Client: Here is the target, the chemotaxis protein CheW from Paracoccaceae: MTLRLIQGGSAAAAAEVDLRAPVWRRFDLEAVGEAGLLIRDFLLHHPDFYPGRLLGYLLHVSGPHPSEEDLGWLGAMTLALDAHQDMVLRLNFGPARSASALRLAQLLIEAEMELADVFAAVCQVKDDAARLATAPDTALAAPDQLVLLQGLDTVLMLDLSQISEAYVAAGAAQRRRAAQRPAP

And the starting minibinder: LKEKLEKNFESFFNKVFSSDFSNPEDAIEAFKKTLLEIIEALKELYKNSDDDDRDDIFEVVYRIIRYAYKKIEDIAEDSGNEEAAEFFL

Predicted complex (target, then binder):
Amino acid sequence: MTLRLIQGGSAAAAAEVDLRAPVWRRFDLEAVGEAGLLIRDFLLHHPDFYPGRLLGYLLHVSGPHPSEEDLGWLGAMTLALDAHQDMVLRLNFGPARSASALRLAQLLIEAEMELADVFAAVCQVKDDAARLATAPDTALAAPDQLVLLQGLDTVLMLDLSQISEAYVAAGAAQRRRAAQRPAP
Amino acid sequence: LKEKLEKNFESFFNKVFSSDFSNPEDAIEAFKKTLLEIIEALKELYKNSDDDDRDDIFEVVYRIIRYAYKKIEDIAEDSGNEEAAEFFL
């Protein structure tokens, strides 16, 4: 079934399938599609929820107040999150979203942010989504609240999964360089 | 709470807009100082806020930060000081 994406030349189609297959197989992207209108309505009702909450929690868990030297990272991260939220709003699961998630991961790694702190930030965004989706004044019936929460959770976990893969890759590359280090 | 954050945002823009663009280093320092003050205020408000108040804090502050950096990015792309000064005058 996943091979339905083979189009054009066999080498290009095989390369595209290889790049997307692990992400697709780990997540129920059809279920996210079912939640799509609910997700879009939630994000339109809570503008900038995803990037605003994620950045806020990243700044909170990074320890003391940021210094002037952190402002370059703050700008790059804020603008990267703004671009990434467009992918989230469009429910984009293709290469553009993966590139955007990789960009976020690179910024986090450059800032030497621990992956555990990224997990904590994403978990707090997930908790906030649950609180807002089940608020007493919601117009959504309980079954739709559940569909929305499962969809938002999948969106968040997809990004966390791709960020985690980048952290693993960065660690492996560092170990390879250390093993091959020539004399200074 | 929300009004306090918006007041800090207004103060940030007043400092940026009142800066003498013939001396852009002062404008950059005012921007840096104000932004760090906003981030510190965010951490204090978050620490002392309940969930309802916190619902507004992150989005407003994120928008303030985004606007500030998009403005700086635009100034940098436009070759800087003369155009920025004319835009703010």

How does it sit?

Consultant: Binder helix 2 lays L35 and L36 against target L71. Helix 3 sets F58, Y62 and I65 on the target's helices, flanked by salt bridges to target D48, R53, D82 and R131. All structures and outcomes here are computed, with no measurement behind them.

Client: What is the net effect of D to G at position 55, Y to F at 62, K to L at 70 and L to S at 89?

Consultant: A predicted gain in binding. Binder F62 keeps the tyrosine's place against target D48, P51, G52 and T78, without its hydrogen bonds to D82. Binder L70 still touches target L79, a natural partner for leucine, but loses lysine's salt bridge to D82. Binder G55 gives up bridges to target R53 and R131, while binder D56 picks up R53. Position 89 has no steady contact. No single substitution can take the credit, and all carry forward into the reference, our best design so far.

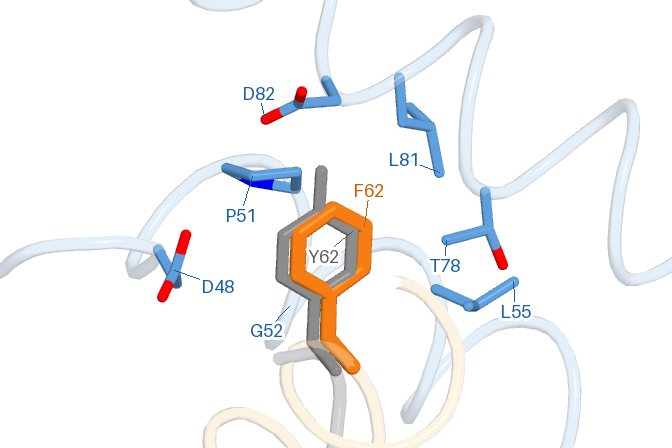
Y to F at position 62 beside target P51, G52, T78 and D82, with the old side chain gray, the new one orange and target residues blue. Dashes in these pictures mark polar contacts in a single prediction; the discussion ignores those that don't recur across predictions.

Client: Briefly, how does binding change with F to Y at position 9, K to I at 43, G to A at 55 and R to K at 66?

Consultant: Predicted binding stays about level, so the reference stands. Binder A55 gains contact with target R53, while binder K66 keeps the bridge to target D82 but loses D48. Binder I43 touches target H65 without lysine's hydrogen bond, and position 9 is off the interface.

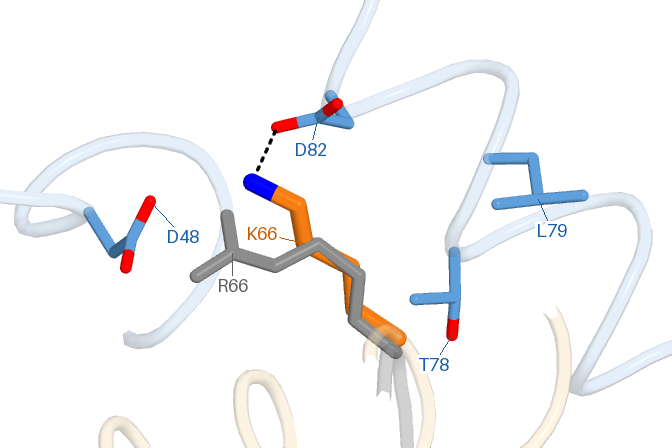
R to K at position 66, near target D48 and D82.

Client: Which binds more tightly, the reference or the variant with Y to A at position 69?

Consultant: The variant, by prediction, and it becomes the reference. The binder's tyrosine lay on target L74 and G75 and hydrogen-bonded to the backbone of L71; alanine touches L79 instead. Since losing those contacts helps, I infer that the ring crowds this helix face and a small side chain fits better.

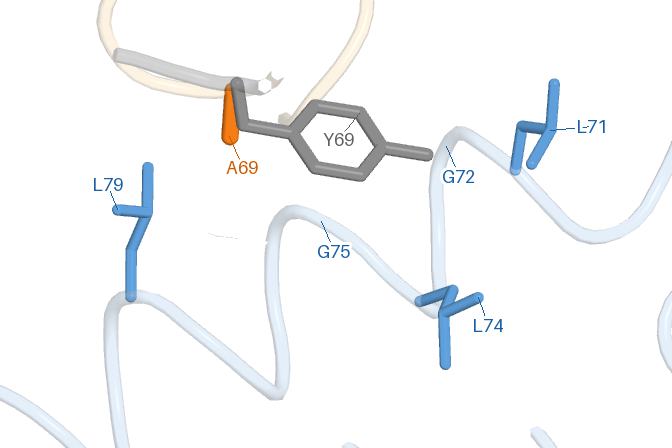
Y to A at position 69, facing target L71, L74, G75 and L79.

Client: Could D to K at position 52, G to W at 55, I to L at 65 and F to L at 88 weaken the interaction?

Consultant: Yes, it is predicted to weaken, so we keep the reference. Binder K52 loses the aspartate's bridge to target R131. Binder F88 covered target G72, G75 and A76, whereas leucine reaches only G75. Either loss could matter. Binder W55 only grazes the target, and L65 keeps isoleucine's contacts.

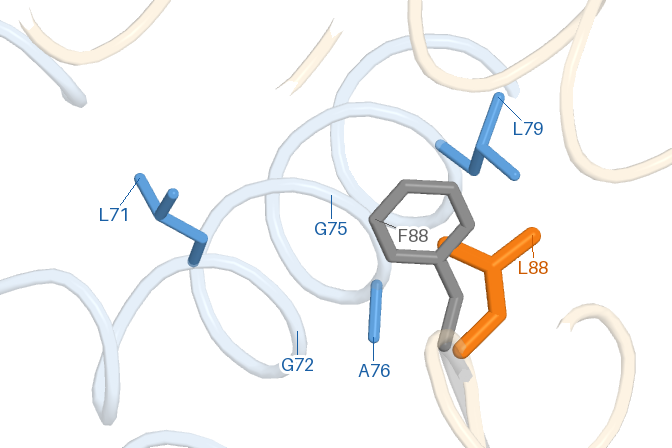
F to L at position 88, over target G72, G75 and A76.

Client: Rate F to L at position 58, E to R at 59, I to V at 65 and L to R at 70: helps, hurts or neutral?

Consultant: The set hurts predicted binding badly and is dropped. With no reliable placement for the variant, I can only reason from the old contacts. Binder E59 paired with target R53, which arginine would repel. Smaller side chains at 58 and 65 may cover target G56, Y57, L74 and T78 less well, and R70 puts a charge beside target L79.

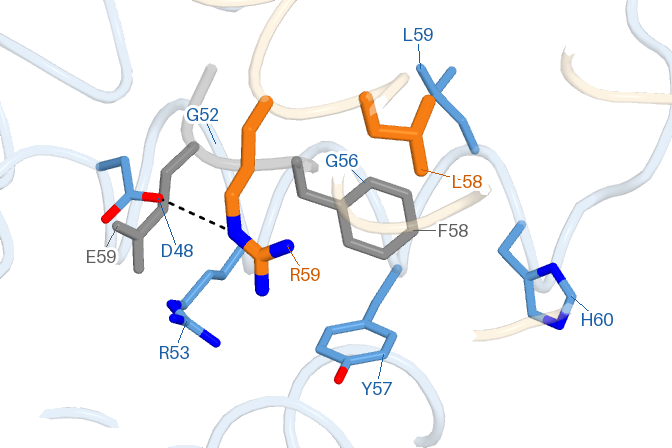
E to R at position 59 and F to L at 58, near target R53, G56 and Y57.

Client: Before I order L to I at position 36, F to L at 58, R to E at 66 and F to L at 88, do they hurt binding?

Consultant: Yes, predicted binding suffers greatly, and the binding mode becomes uncertain. Binder R66 bridged target D48 and D82, so glutamate would face its own charge. Rings that covered target glycines also go, and binder L36 changes shape beside target L71. The blame cannot be divided, and the reference stays.

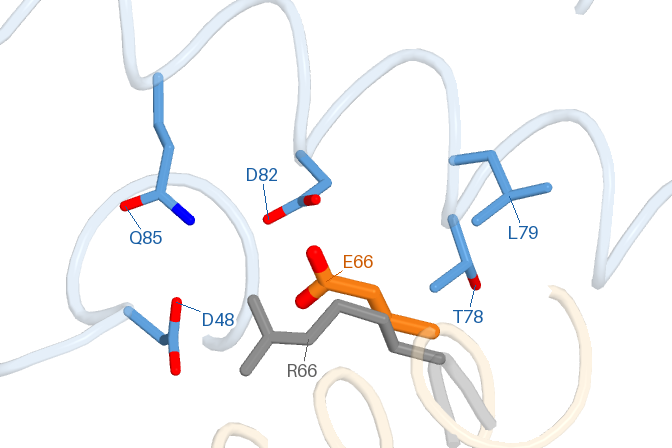
R to E at position 66 near target D48 and D82, with the variant laid onto the earlier design's pose.

Client: What is the net effect of R to K at position 66 alone?

Consultant: Essentially none is predicted, so arginine stays for now. Here the binder's lysine bridges both target D48 and D82, suggesting that either positive side chain serves.

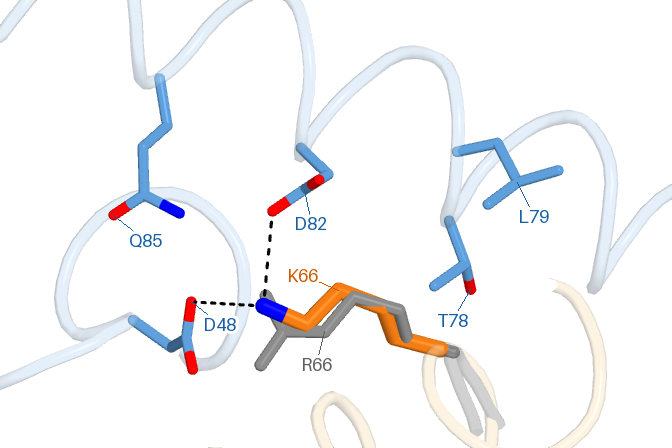
R to K at position 66, beside target D48 and D82.

Client: How does binding change with K to T at position 43, R to K at 66 and E to I at 73?

Consultant: The set boosts predicted binding and becomes the reference. Binder T43 loses contact with target H65, binder K66 bridges only target D82, and binder I73 merely brushes target L79, as glutamate did. These contacts don't explain the gain. Lysine alone was neutral, which points tentatively to 43 or 73.

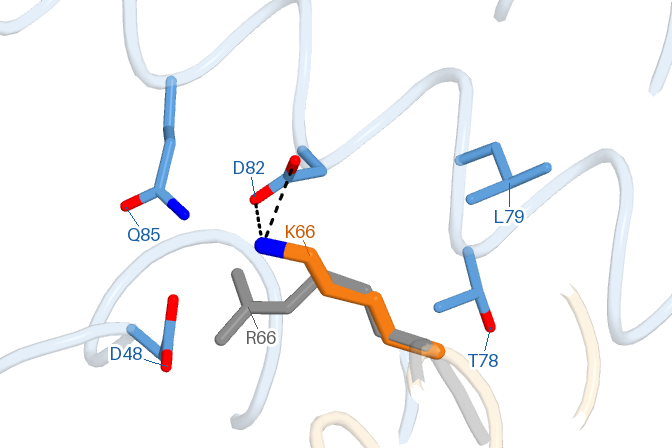
R to K at position 66, with target D48, L79 and D82.

Client: Which binds more tightly, this reference or the reversal, K to R at position 66?

Consultant: Neither; they look equivalent in the predictions. The binder's arginine regains target D48 alongside D82, but that bridge seems dispensable. Lysine stays.

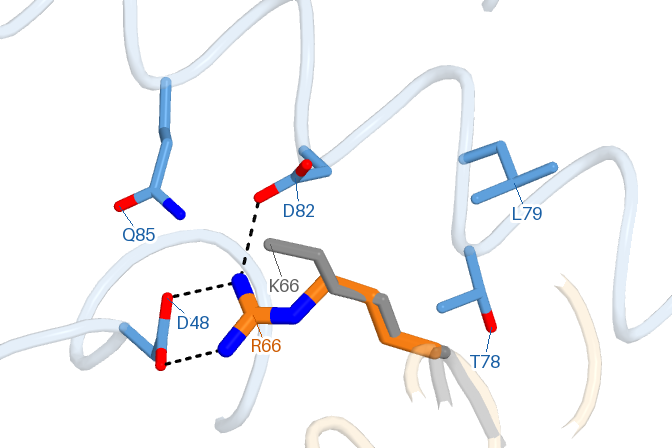
K to R at position 66, near target D48 and D82.

Client: Could F to Y at position 87 weaken the interaction?

Consultant: Unlikely; it is predicted to stay similar. This ring on binder helix 4 still lies on target L71 and G72, adding a hydrogen bond to the G72 backbone. That bond may only repay the cost of taking the hydroxyl out of water. We keep phenylalanine.

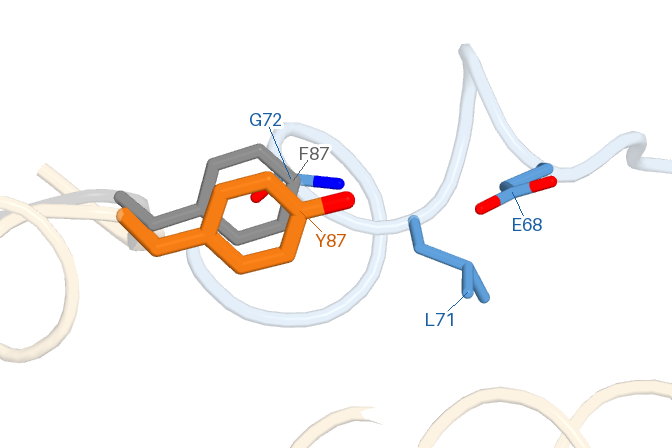
F to Y at position 87, beside target L71 and G72.

Client: How do you rate I to M at position 64?

Consultant: Neutral for predicted binding, and not adopted. Although on binder helix 3, neither side chain makes steady contact with the target.

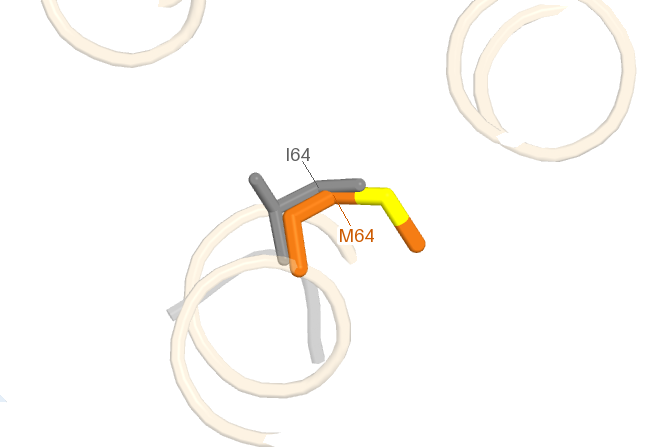
I to M at position 64, with no target residue close enough to draw.

Client: Before I order K to R at position 32, F to Y at 87 and F to V at 88, does binding suffer?

Consultant: Yes, heavily, according to the prediction, so the reference holds. Binder R32 gains a bridge to target E68, but binder Y87 slips off target L71. Binder V88 forms a backbone hydrogen bond with target A76 yet loses the ring's coverage of G72, G75 and A76. Tyrosine alone was tolerated, so I suspect position 88, though it isn't isolated.

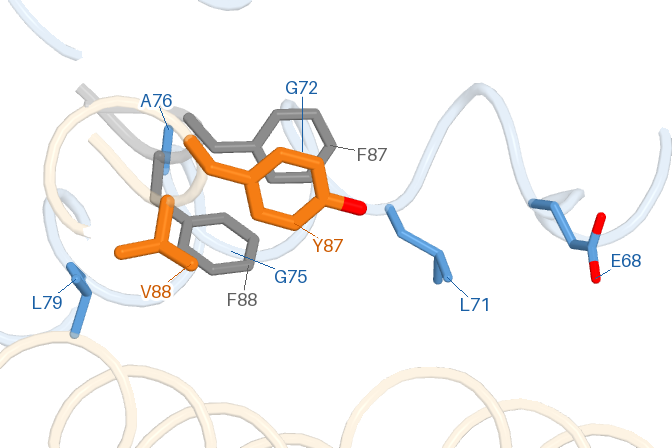
F to V at position 88 and F to Y at 87, near target L71, G72, G75 and A76.

Client: What is the net effect of K to E at position 32, F to R at 62, K to I at 66 and L to I at 70?

Consultant: A large predicted loss, with no dependable model of the complex, so none carries forward. Plausibly, binder R62 forces a charge into the ring's seat on target P51, G52 and T78. Binder I66 cannot bridge target D82, and binder E32 may repel target E68. The change beside target L79 at binder position 70 is chemically milder.

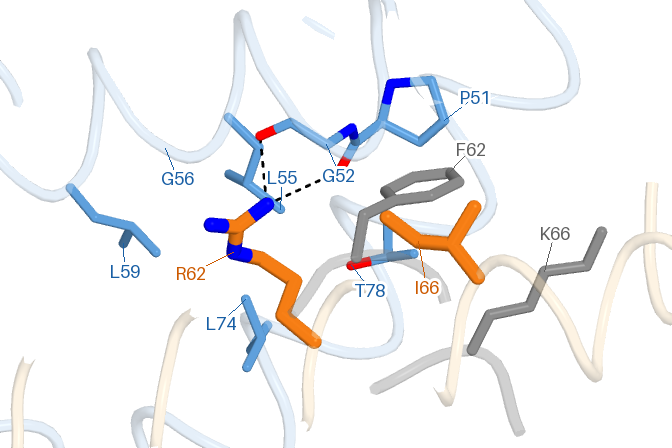
F to R at position 62 and K to I at 66, with target P51, G52 and T78.

Client: How does binding change with K to H at position 32, Y to K at 46, D to Q at 56 and A to P at 69?

Consultant: Predicted binding erodes sharply, and the variant finds no convincing placement, so the reference stays. Proline at 69 could disrupt binder helix 3, and Q56 removes the charge paired with target R53. Binder K32 had touched target L71, while Y46 had no steady contact. The cause remains unresolved.

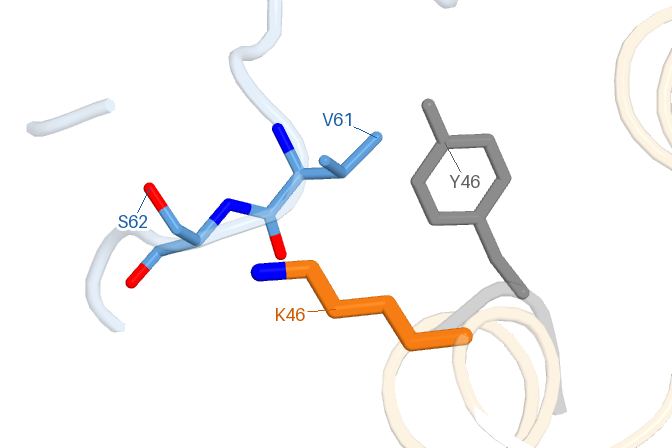
Y to K at position 46 near target V61 and S62, with the variant laid onto the earlier design's pose.

Client: Which binds more tightly, the reference or the variant with S to A at position 11?

Consultant: Neither has a predicted edge. This position on binder helix 1 makes no steady target contact either way, and serine stays.

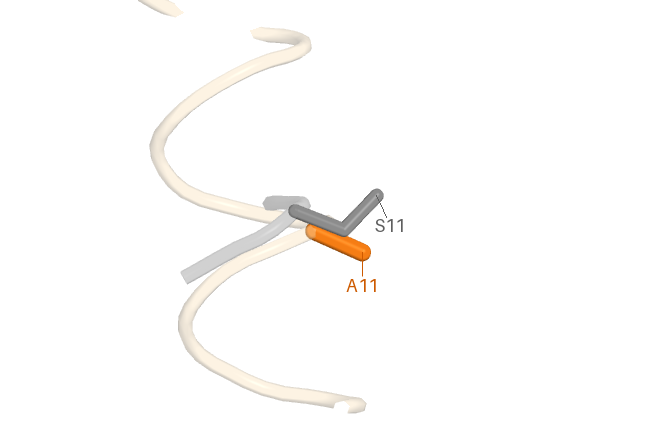
S to A at position 11, with no target residue near enough to show.

Client: So which design is best overall?

Consultant: The one carrying T43, G55, F62, K66, A69, L70, I73 and S89: LKEKLEKNFESFFNKVFSSDFSNPEDAIEAFKKTLLEIIEALTELYKNSDDDDRGDIFEVVFRIIKYAALKIIDIAEDSGNEEAAEFFS

Its modelled interface is confident, and its predicted binding is far better than the start's.

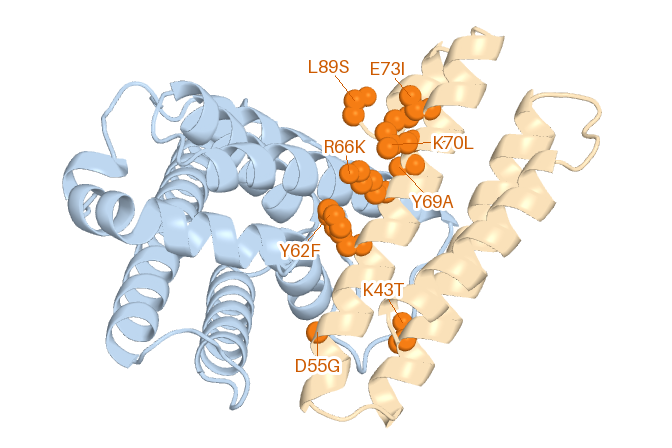
The final complex, target pale blue and binder pale orange, with side chains that differ from the start as orange spheres.

Client: What does this target want from a binder?

Consultant: The predictions favor rings at binder positions 58, 62, 87 and 88, covering the target's glycine-bearing helix faces. Aliphatic side chains at 35, 36, 65 and 70 meet target L71, L74 and L79, and alanine suits 69 better than tyrosine. Around these, the favored design has acids at 52, 56 and 59 facing target R131 and R53, arginine at 63 for target D48, and lysine at 66 for target D82, where arginine does as well.

Avoid reversing those charges, shrinking the rings at 58 and 88, or putting arginine at 62 or proline at 69, though that evidence comes from combined substitutions. An extra hydrogen bond or salt bridge need not improve predicted binding.